Interviewer: The target is an HTH hxlR-type domain-containing protein from Streptomyces, with this sequence: MTSKRAKDLNVCGVTAAIAVIDGKWKTSLLWLLESGPHRPAELRRRLPGLSEKVLTQALREMEADGLVHREVHDVLPLKTVYSLTSFGRELSEALAPLSDWGHRRLDRLAAS

The starting binder is a nanobody: EVQLVESGGGLVQAGGSLRLSCVASGIPRMSYKMAWYRQPPGNERDWVATIERKIKIYADSVKGRFTVSRDNAKNTLYLQMNSLEPEDTATYYCWDFSNRIWGQGTLVTVSS

Predicted structure:
């Protein structure tokens, strides 16, 4: 469930899907996690400008929405690794046509 | 009908170089987001590198040694592998994120 939109379950499917990727960083986090599991430090290194606090909050929201899985390896030092759930991977796949559309839009902007 | 065919694998001594190719057929253009993965003998498939438009990211184990690139006119994805080590021995696969297809793989063997 995302923030306040989660209270209104009377929405169309597109609105429901957009609600879980709303915000500055969630599409970028999804993009990175499509390639495989990541530690929080790796995510921050690859997304300049992303603070630890903002990352932690975004990952919590994505976990609450069922998109990511948090795994803690009980070895010293403790490691936390995030990966996509099967539901998160389904969302990734559903976004592929939209991503293609977005790339065509970027091509049109580059030509203007 | 979309197919990905990797080539360029072979036997090489440690410290050597190889260039892998992945040619897409059945479509005029491979997806904007493409990746290389590798599967070492007896192990799971590991992410190696991703390219989308001008963005390129690499697994830490290959950063500085491998370079991903593409030639849209030839519908071909490349992986330039330098300073090869025995732990780079694997079957290398290309992955198309939008079409959700794997190539058949090309074997790279790095002898010590």

Where do they meet?

Designer: On a helical surface of the target. Its Trp31 is surrounded by the binder's Lys33, Thr50, Glu52, Ile55 and Ile57. The site also offers the acidic Glu34, Glu93 and Asp100, the polar Ser35 and His103, and the basic Arg45 and Arg46. Numbering runs sequentially along each chain, with no antibody scheme. All structures and binding effects here are computed, and would need confirming by experiment.

Interviewer: The first trial pairs Lys33Ser in CDR1 with Phe97Tyr in CDR3. What happens?

Designer: The pair is predicted to impair binding. Lys33 lies against the target's Trp31, hydrogen bonds to its backbone and forms a salt bridge with Glu34, whereas serine only grazes Trp31. Tyr97 rests on Glu34 much as phenylalanine does, while the binder's Thr50 and Arg53 lose hydrogen bonds. Losing the lysine is a plausible cause, but the substitutions aren't separated. The starting design remains the baseline.

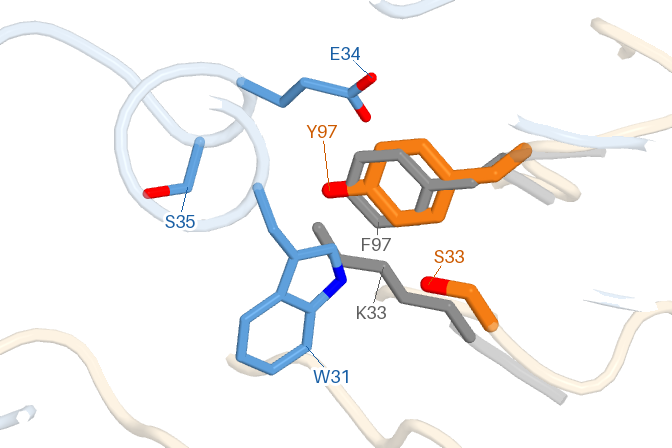
Lys33Ser and Phe97Tyr, with old side chains in gray, new ones in orange, and target Trp31, Glu34 and Ser35 in blue. Dashes in these pictures mark polar contacts in a single prediction; the description keeps to bonds found in a majority of the models.

Interviewer: What about Tyr32Arg, in CDR1?

Designer: It is predicted to improve binding. Tyrosine sits against the target's His103 and hydrogen bonds to Asp107. Arginine keeps the His103 contact and forms a salt bridge with Asp100. That charge pairing seems to outweigh the loss of the binder's Ser98 hydrogen bond to Asp100 and of its Arg53 contact with target Leu106. Arg32 joins the baseline.

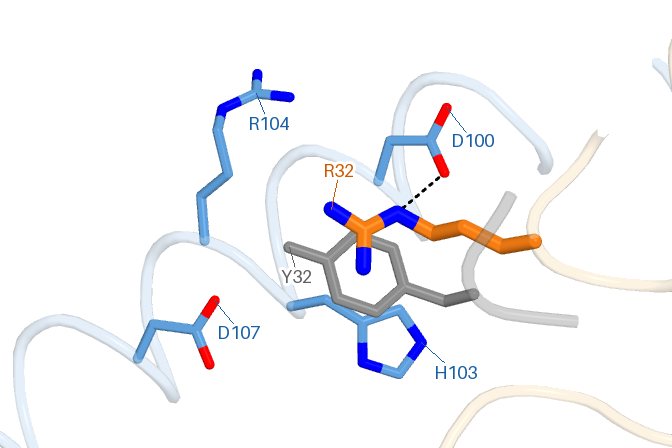
Tyr32Arg beside target Asp100, His103, Arg104 and Asp107.

Interviewer: And Arg32Thr together with Phe97Tyr?

Designer: That ranks far worse. Threonine offers the target's Asp100 a hydrogen bond in place of the salt bridge. Tyr97 only brushes Glu34 and Ala96, where phenylalanine lies against Glu34 and Ser35, and the binder's Tyr37 loses its hydrogen bond to the Ser35 backbone. Either substitution could be responsible, and neither is kept.

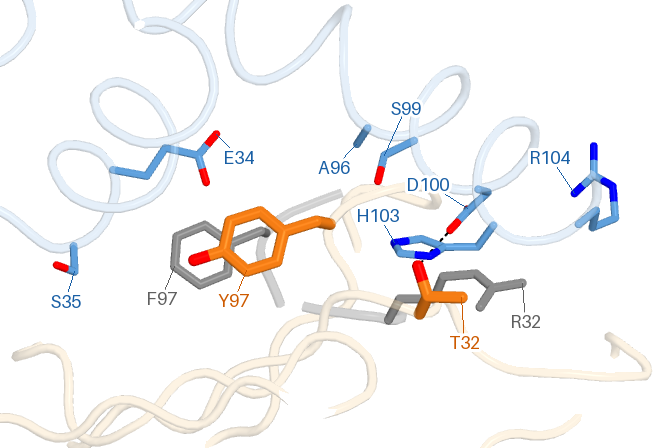
Arg32Thr and Phe97Tyr with target residues including Glu34, Ser35, Ala96 and Asp100.

Interviewer: How does Ser98Ile, in CDR3, fare?

Designer: It is predicted to be neutral. Isoleucine, like serine, hardly reaches the target's Ala96, so the added hydrophobic bulk apparently finds little to cover. The binder's Arg32 also slips off target His103. The baseline keeps Ser98.

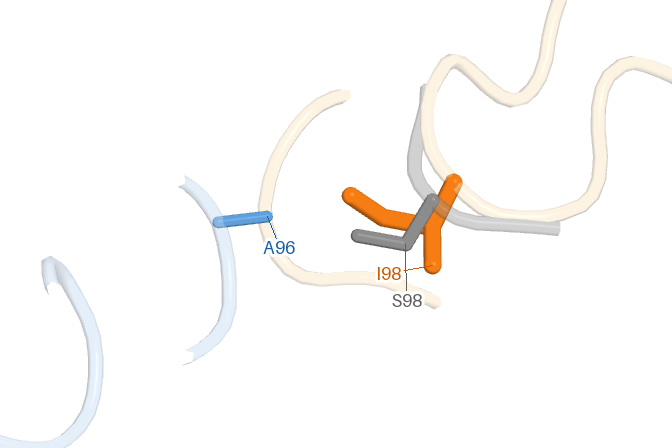
Ser98Ile next to target Ala96.

Interviewer: What does Arg32Lys do?

Designer: Predicted binding stays about the same. Lysine preserves the salt bridge to the target's Asp100 but gives up the contact with His103. This suggests that positive charge matters more here than arginine's particular shape. Arg32 stays.

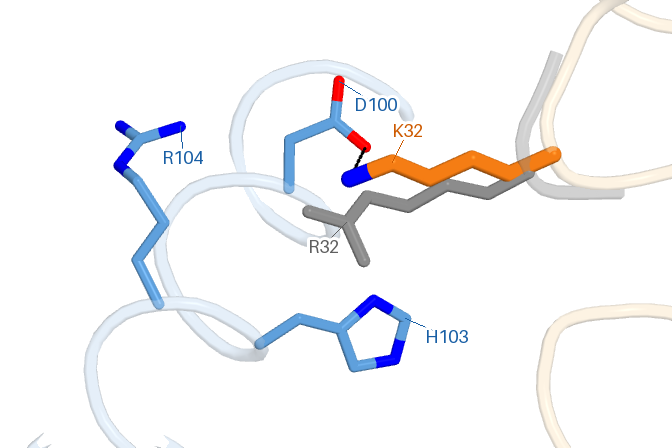
Arg32Lys near target Asp100, His103 and Arg104.

Interviewer: Next is Phe97Ser.

Designer: The modelled interface deteriorates sharply. Phenylalanine covers the target's Glu34 and Ser35, and a small polar serine probably cannot replace that surface. The variant has no reliable placement on the target, so I can't describe its contacts. It is dropped.

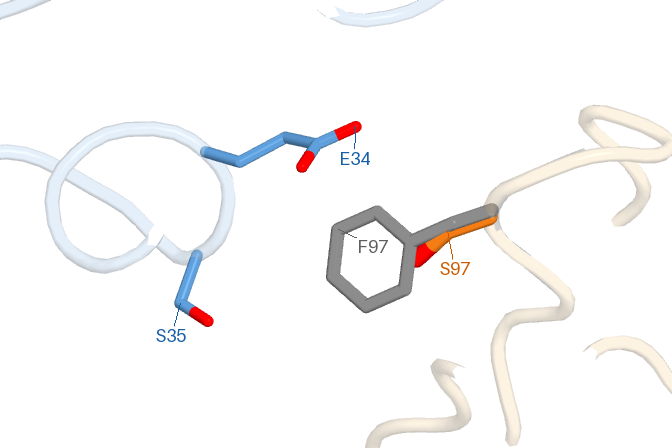
Phe97Ser laid onto the baseline pose, with target Glu34 and Ser35.

Interviewer: What is the result for Lys33Trp?

Designer: It is predicted to bind much more weakly, and no trustworthy bound arrangement emerges. Tryptophan lacks the charge that pairs lysine with the target's Glu34, and its rigid ring is unlikely to reproduce the hydrogen bond to the Trp31 backbone. Lys33 is retained.

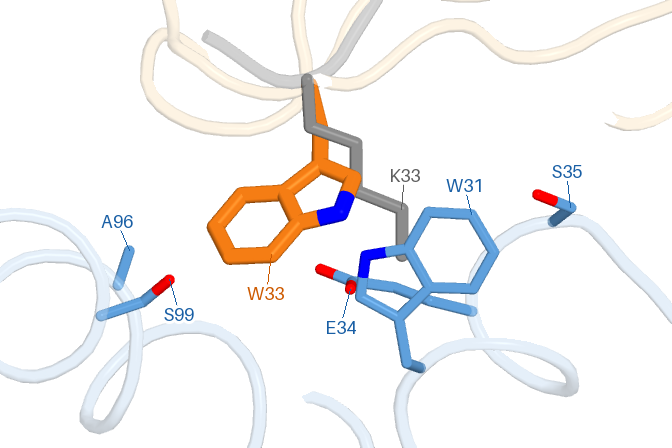
Lys33Trp overlaid on the baseline pose, near target Trp31, Glu34 and Ser35.

Interviewer: Suppose Arg32Ile comes with Arg100His, in CDR3.

Designer: Together they are predicted to be strongly deleterious. In the baseline, the binder's Arg32 pairs with target Asp100, and its Arg100 with target Glu93. Isoleucine is uncharged and histidine mostly so, which would plausibly undo those pairings. The variant's position is uncertain, though, and the blame can't be divided. Both arginines stay.

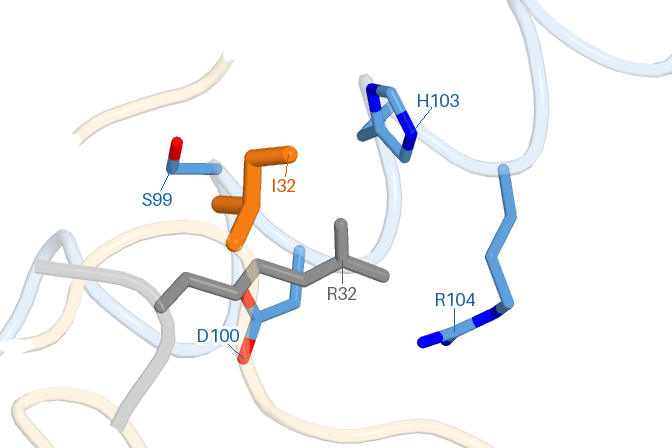
Arg32Ile with target Ser99, Asp100, His103 and Arg104.

Interviewer: In CDR2, what comes of Thr50His with Arg53Ile?

Designer: This trial ranks far below the baseline and is set aside. Thr50 touches the target's Trp31 and hydrogen bonds to Ser35, while Arg53 lies on His103 and pairs with Asp107. Histidine might crowd the former spot, and isoleucine removes a charge from the latter. Without a dependable model of the complex, both remain guesses.

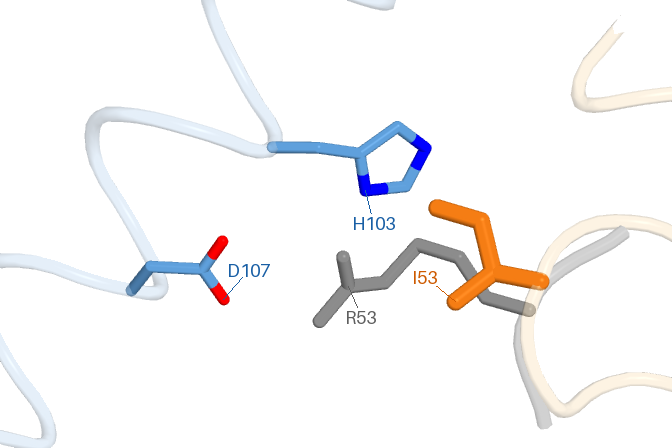
Arg53Ile placed on the baseline pose, beside target His103 and Asp107.

Interviewer: How about Phe97Trp?

Designer: It is predicted to impair binding greatly. Tryptophan still meets the target's Glu34, but trades Ser35 for Glu93. That exchange alone hardly explains so large a drop. Since serine also fares badly, I infer that the position needs a ring of about phenylalanine's size. Phe97 stays.

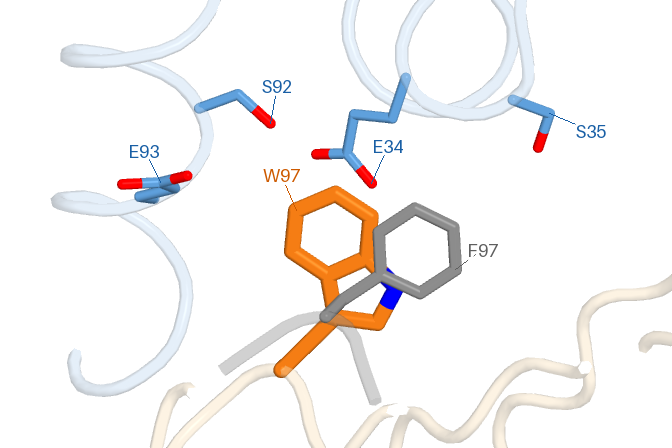
Phe97Trp among target Glu34, Ser35, Ser92 and Glu93.

Interviewer: And Lys33Tyr?

Designer: Much weaker binding is predicted, with no clear docking position. Tyrosine can donate a hydrogen bond, but it cannot replace lysine's salt bridge to the target's Glu34. Offering an aromatic neighbor to Trp31 apparently doesn't compensate, and the baseline is unchanged.

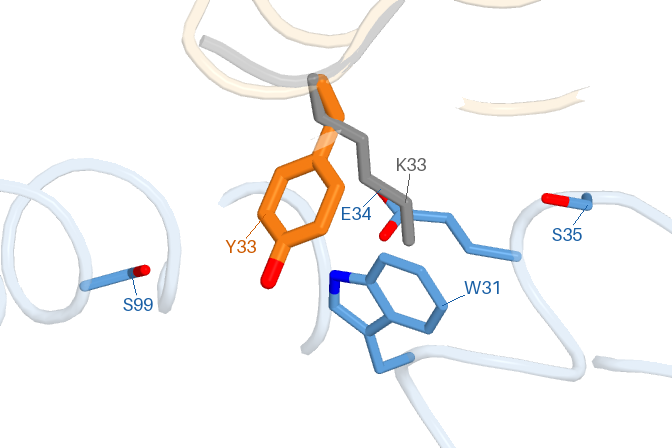
Lys33Tyr superimposed on the baseline pose, with target Trp31, Glu34, Ser35 and Ser99.

Interviewer: What happens with Ile57Phe, in CDR2?

Designer: The modelled interface deteriorates severely. Isoleucine fits against the target's Trp31 and Arg46. A longer, flat ring may not suit that space, although the variant is too uncertainly placed to show a clash. Ile57 is kept.

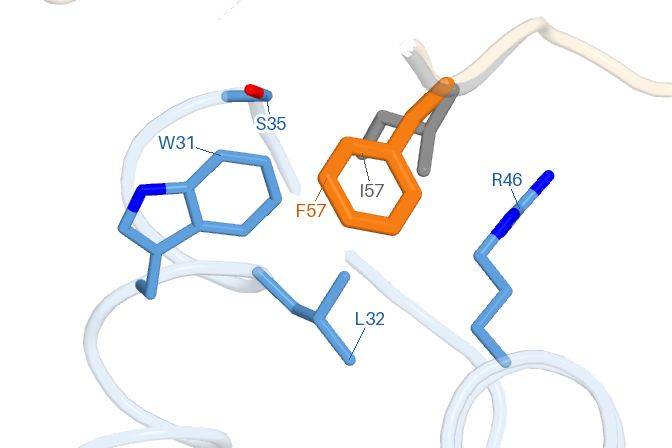
Ile57Phe laid onto the baseline pose, near target Trp31, Leu32, Ser35 and Arg46.

Interviewer: Where does Arg100Leu rank?

Designer: Far worse than the baseline, which stands. Arginine both lies along the target's Glu93 and forms a salt bridge with it. Leucine could supply nonpolar contact but no charge, so the ionic pairing looks important. No convincing complex is available to show what leucine touches.

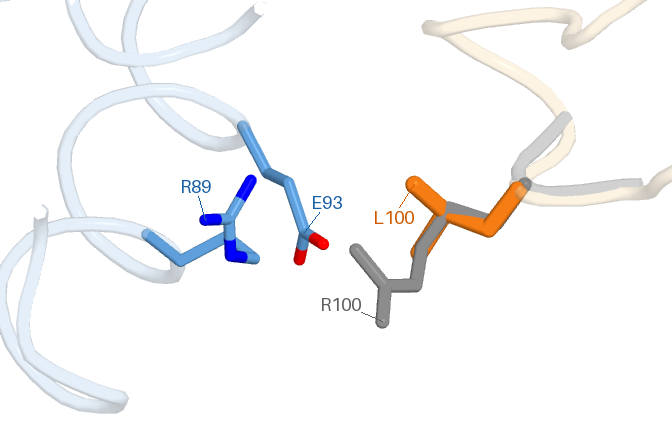
Arg100Leu overlaid on the baseline pose, with target Arg89 and Glu93.

Interviewer: And Arg100Gly at the same position?

Designer: That too is predicted to be highly deleterious, and its binding geometry is unresolved. Glycine leaves no side chain for the target's Glu93 and may loosen the loop. What it shares with leucine is the missing charge, the simplest explanation for both results. Arg100 remains.

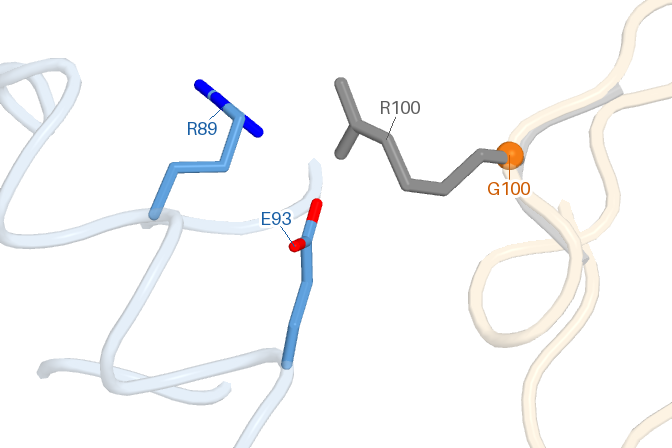
Arg100Gly set on the baseline pose, beside target Arg89 and Glu93.

Interviewer: What does Lys33Asn give?

Designer: A variant predicted to bind far more weakly, again without a settled position. Asparagine is polar, but short and neutral, so excess bulk can't explain every loss at this position. Lysine probably combines the reach and charge needed to engage the target's Trp31 backbone and Glu34 together, and it stays.

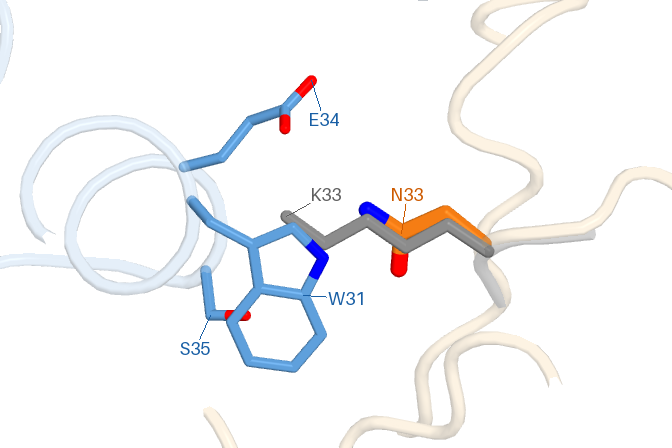
Lys33Asn placed on the baseline pose, with target Trp31, Glu34 and Ser35.

Interviewer: How does Glu52Asp, in CDR2, compare?

Designer: It ranks about level with the baseline. The shorter acid still touches and hydrogen bonds to the target's Trp31, but loses the hydrogen bond to His103. That bond therefore seems dispensable. Glu52 is carried forward.

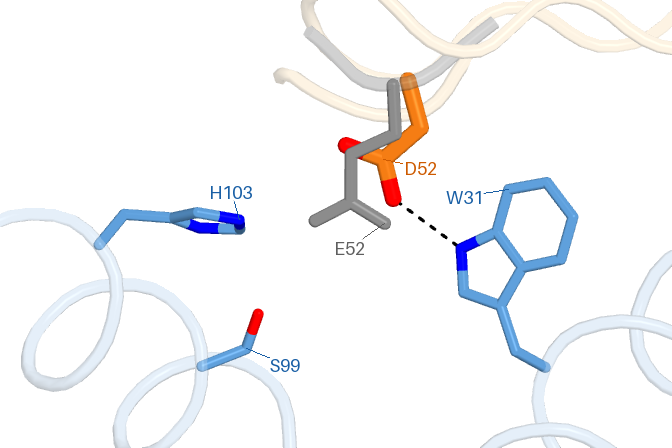
Glu52Asp near target Trp31, Ser99 and His103.

Interviewer: What about Arg53Leu combined with Ser98Arg?

Designer: The pair is predicted to bind more tightly and becomes the baseline. Leu53 stays against the target's His103 while giving up the salt bridge to Asp107. Arg98 settles onto Ala96, which serine scarcely reaches. Leucine may suit the histidine ring, and arginine's long chain may add useful contact, but neither substitution can be credited alone.

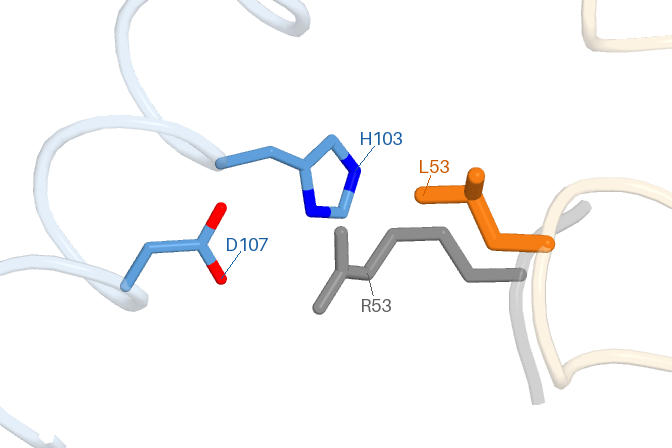
Arg53Leu beside target His103 and Asp107.

Interviewer: From there, what does Arg98Lys do?

Designer: It is predicted to impair binding, so Arg98 stays. Lysine gains a salt bridge with the target's Asp100 but loses the contact with Ala96. Covering Ala96 seems the more valuable role, perhaps because the binder's Arg32 already pairs with Asp100. A new salt bridge need not make a better interface.

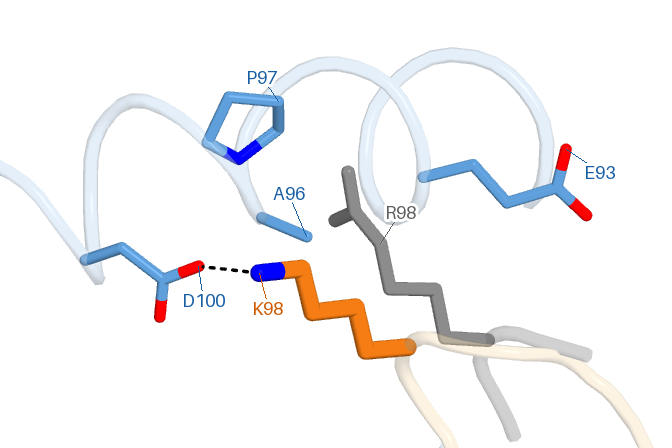
Arg98Lys with target Glu93, Ala96, Pro97 and Asp100.

Interviewer: Which design comes out best overall?

Designer: The one carrying Tyr32Arg, Arg53Leu and Ser98Arg: EVQLVESGGGLVQAGGSLRLSCVASGIPRMSRKMAWYRQPPGNERDWVATIELKIKIYADSVKGRFTVSRDNAKNTLYLQMNSLEPEDTATYYCWDFRNRIWGQGTLVTVSS

It ranks far better than the starting design, and its interface is predicted with confidence.

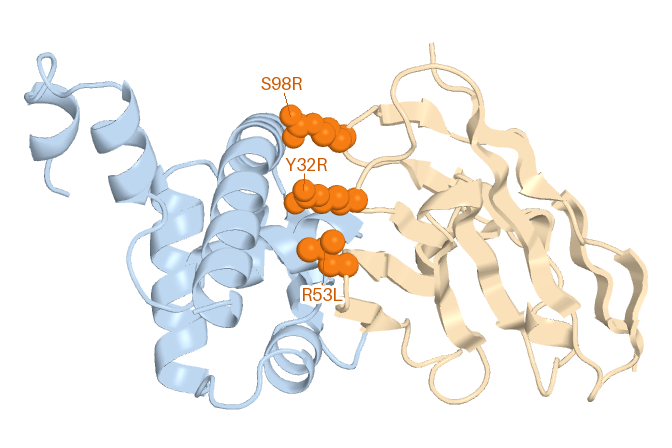
The whole final complex, with the target in pale blue, the binder in pale orange, and the Tyr32Arg, Arg53Leu and Ser98Arg side chains as orange spheres.

Interviewer: So what does this target want from a binder?

Designer: The predictions favor long, positive side chains facing its acidic residues: Lys33 for target Glu34, Arg100 for target Glu93, and arginine or lysine at binder position 32 for target Asp100. Around the target's Trp31, they favor keeping Lys33, Ile57 and an acid of either length at 52. Phenylalanine suits position 97, over target Glu34 and Ser35. Arg98 on target Ala96 does well alongside Leu53 on target His103.

The best model also keeps the binder's Thr50 and Ile55 on Trp31, and its Tyr37, Trp47, Tyr58 and Asp60 along the target's Ser35, Arg45 and Arg46, though no trial isolates their contributions.

The predictions argue against removing the charge at 33 or 100, putting a much smaller or larger residue at 97, placing phenylalanine at 57, or treating lysine as equivalent to arginine at 98.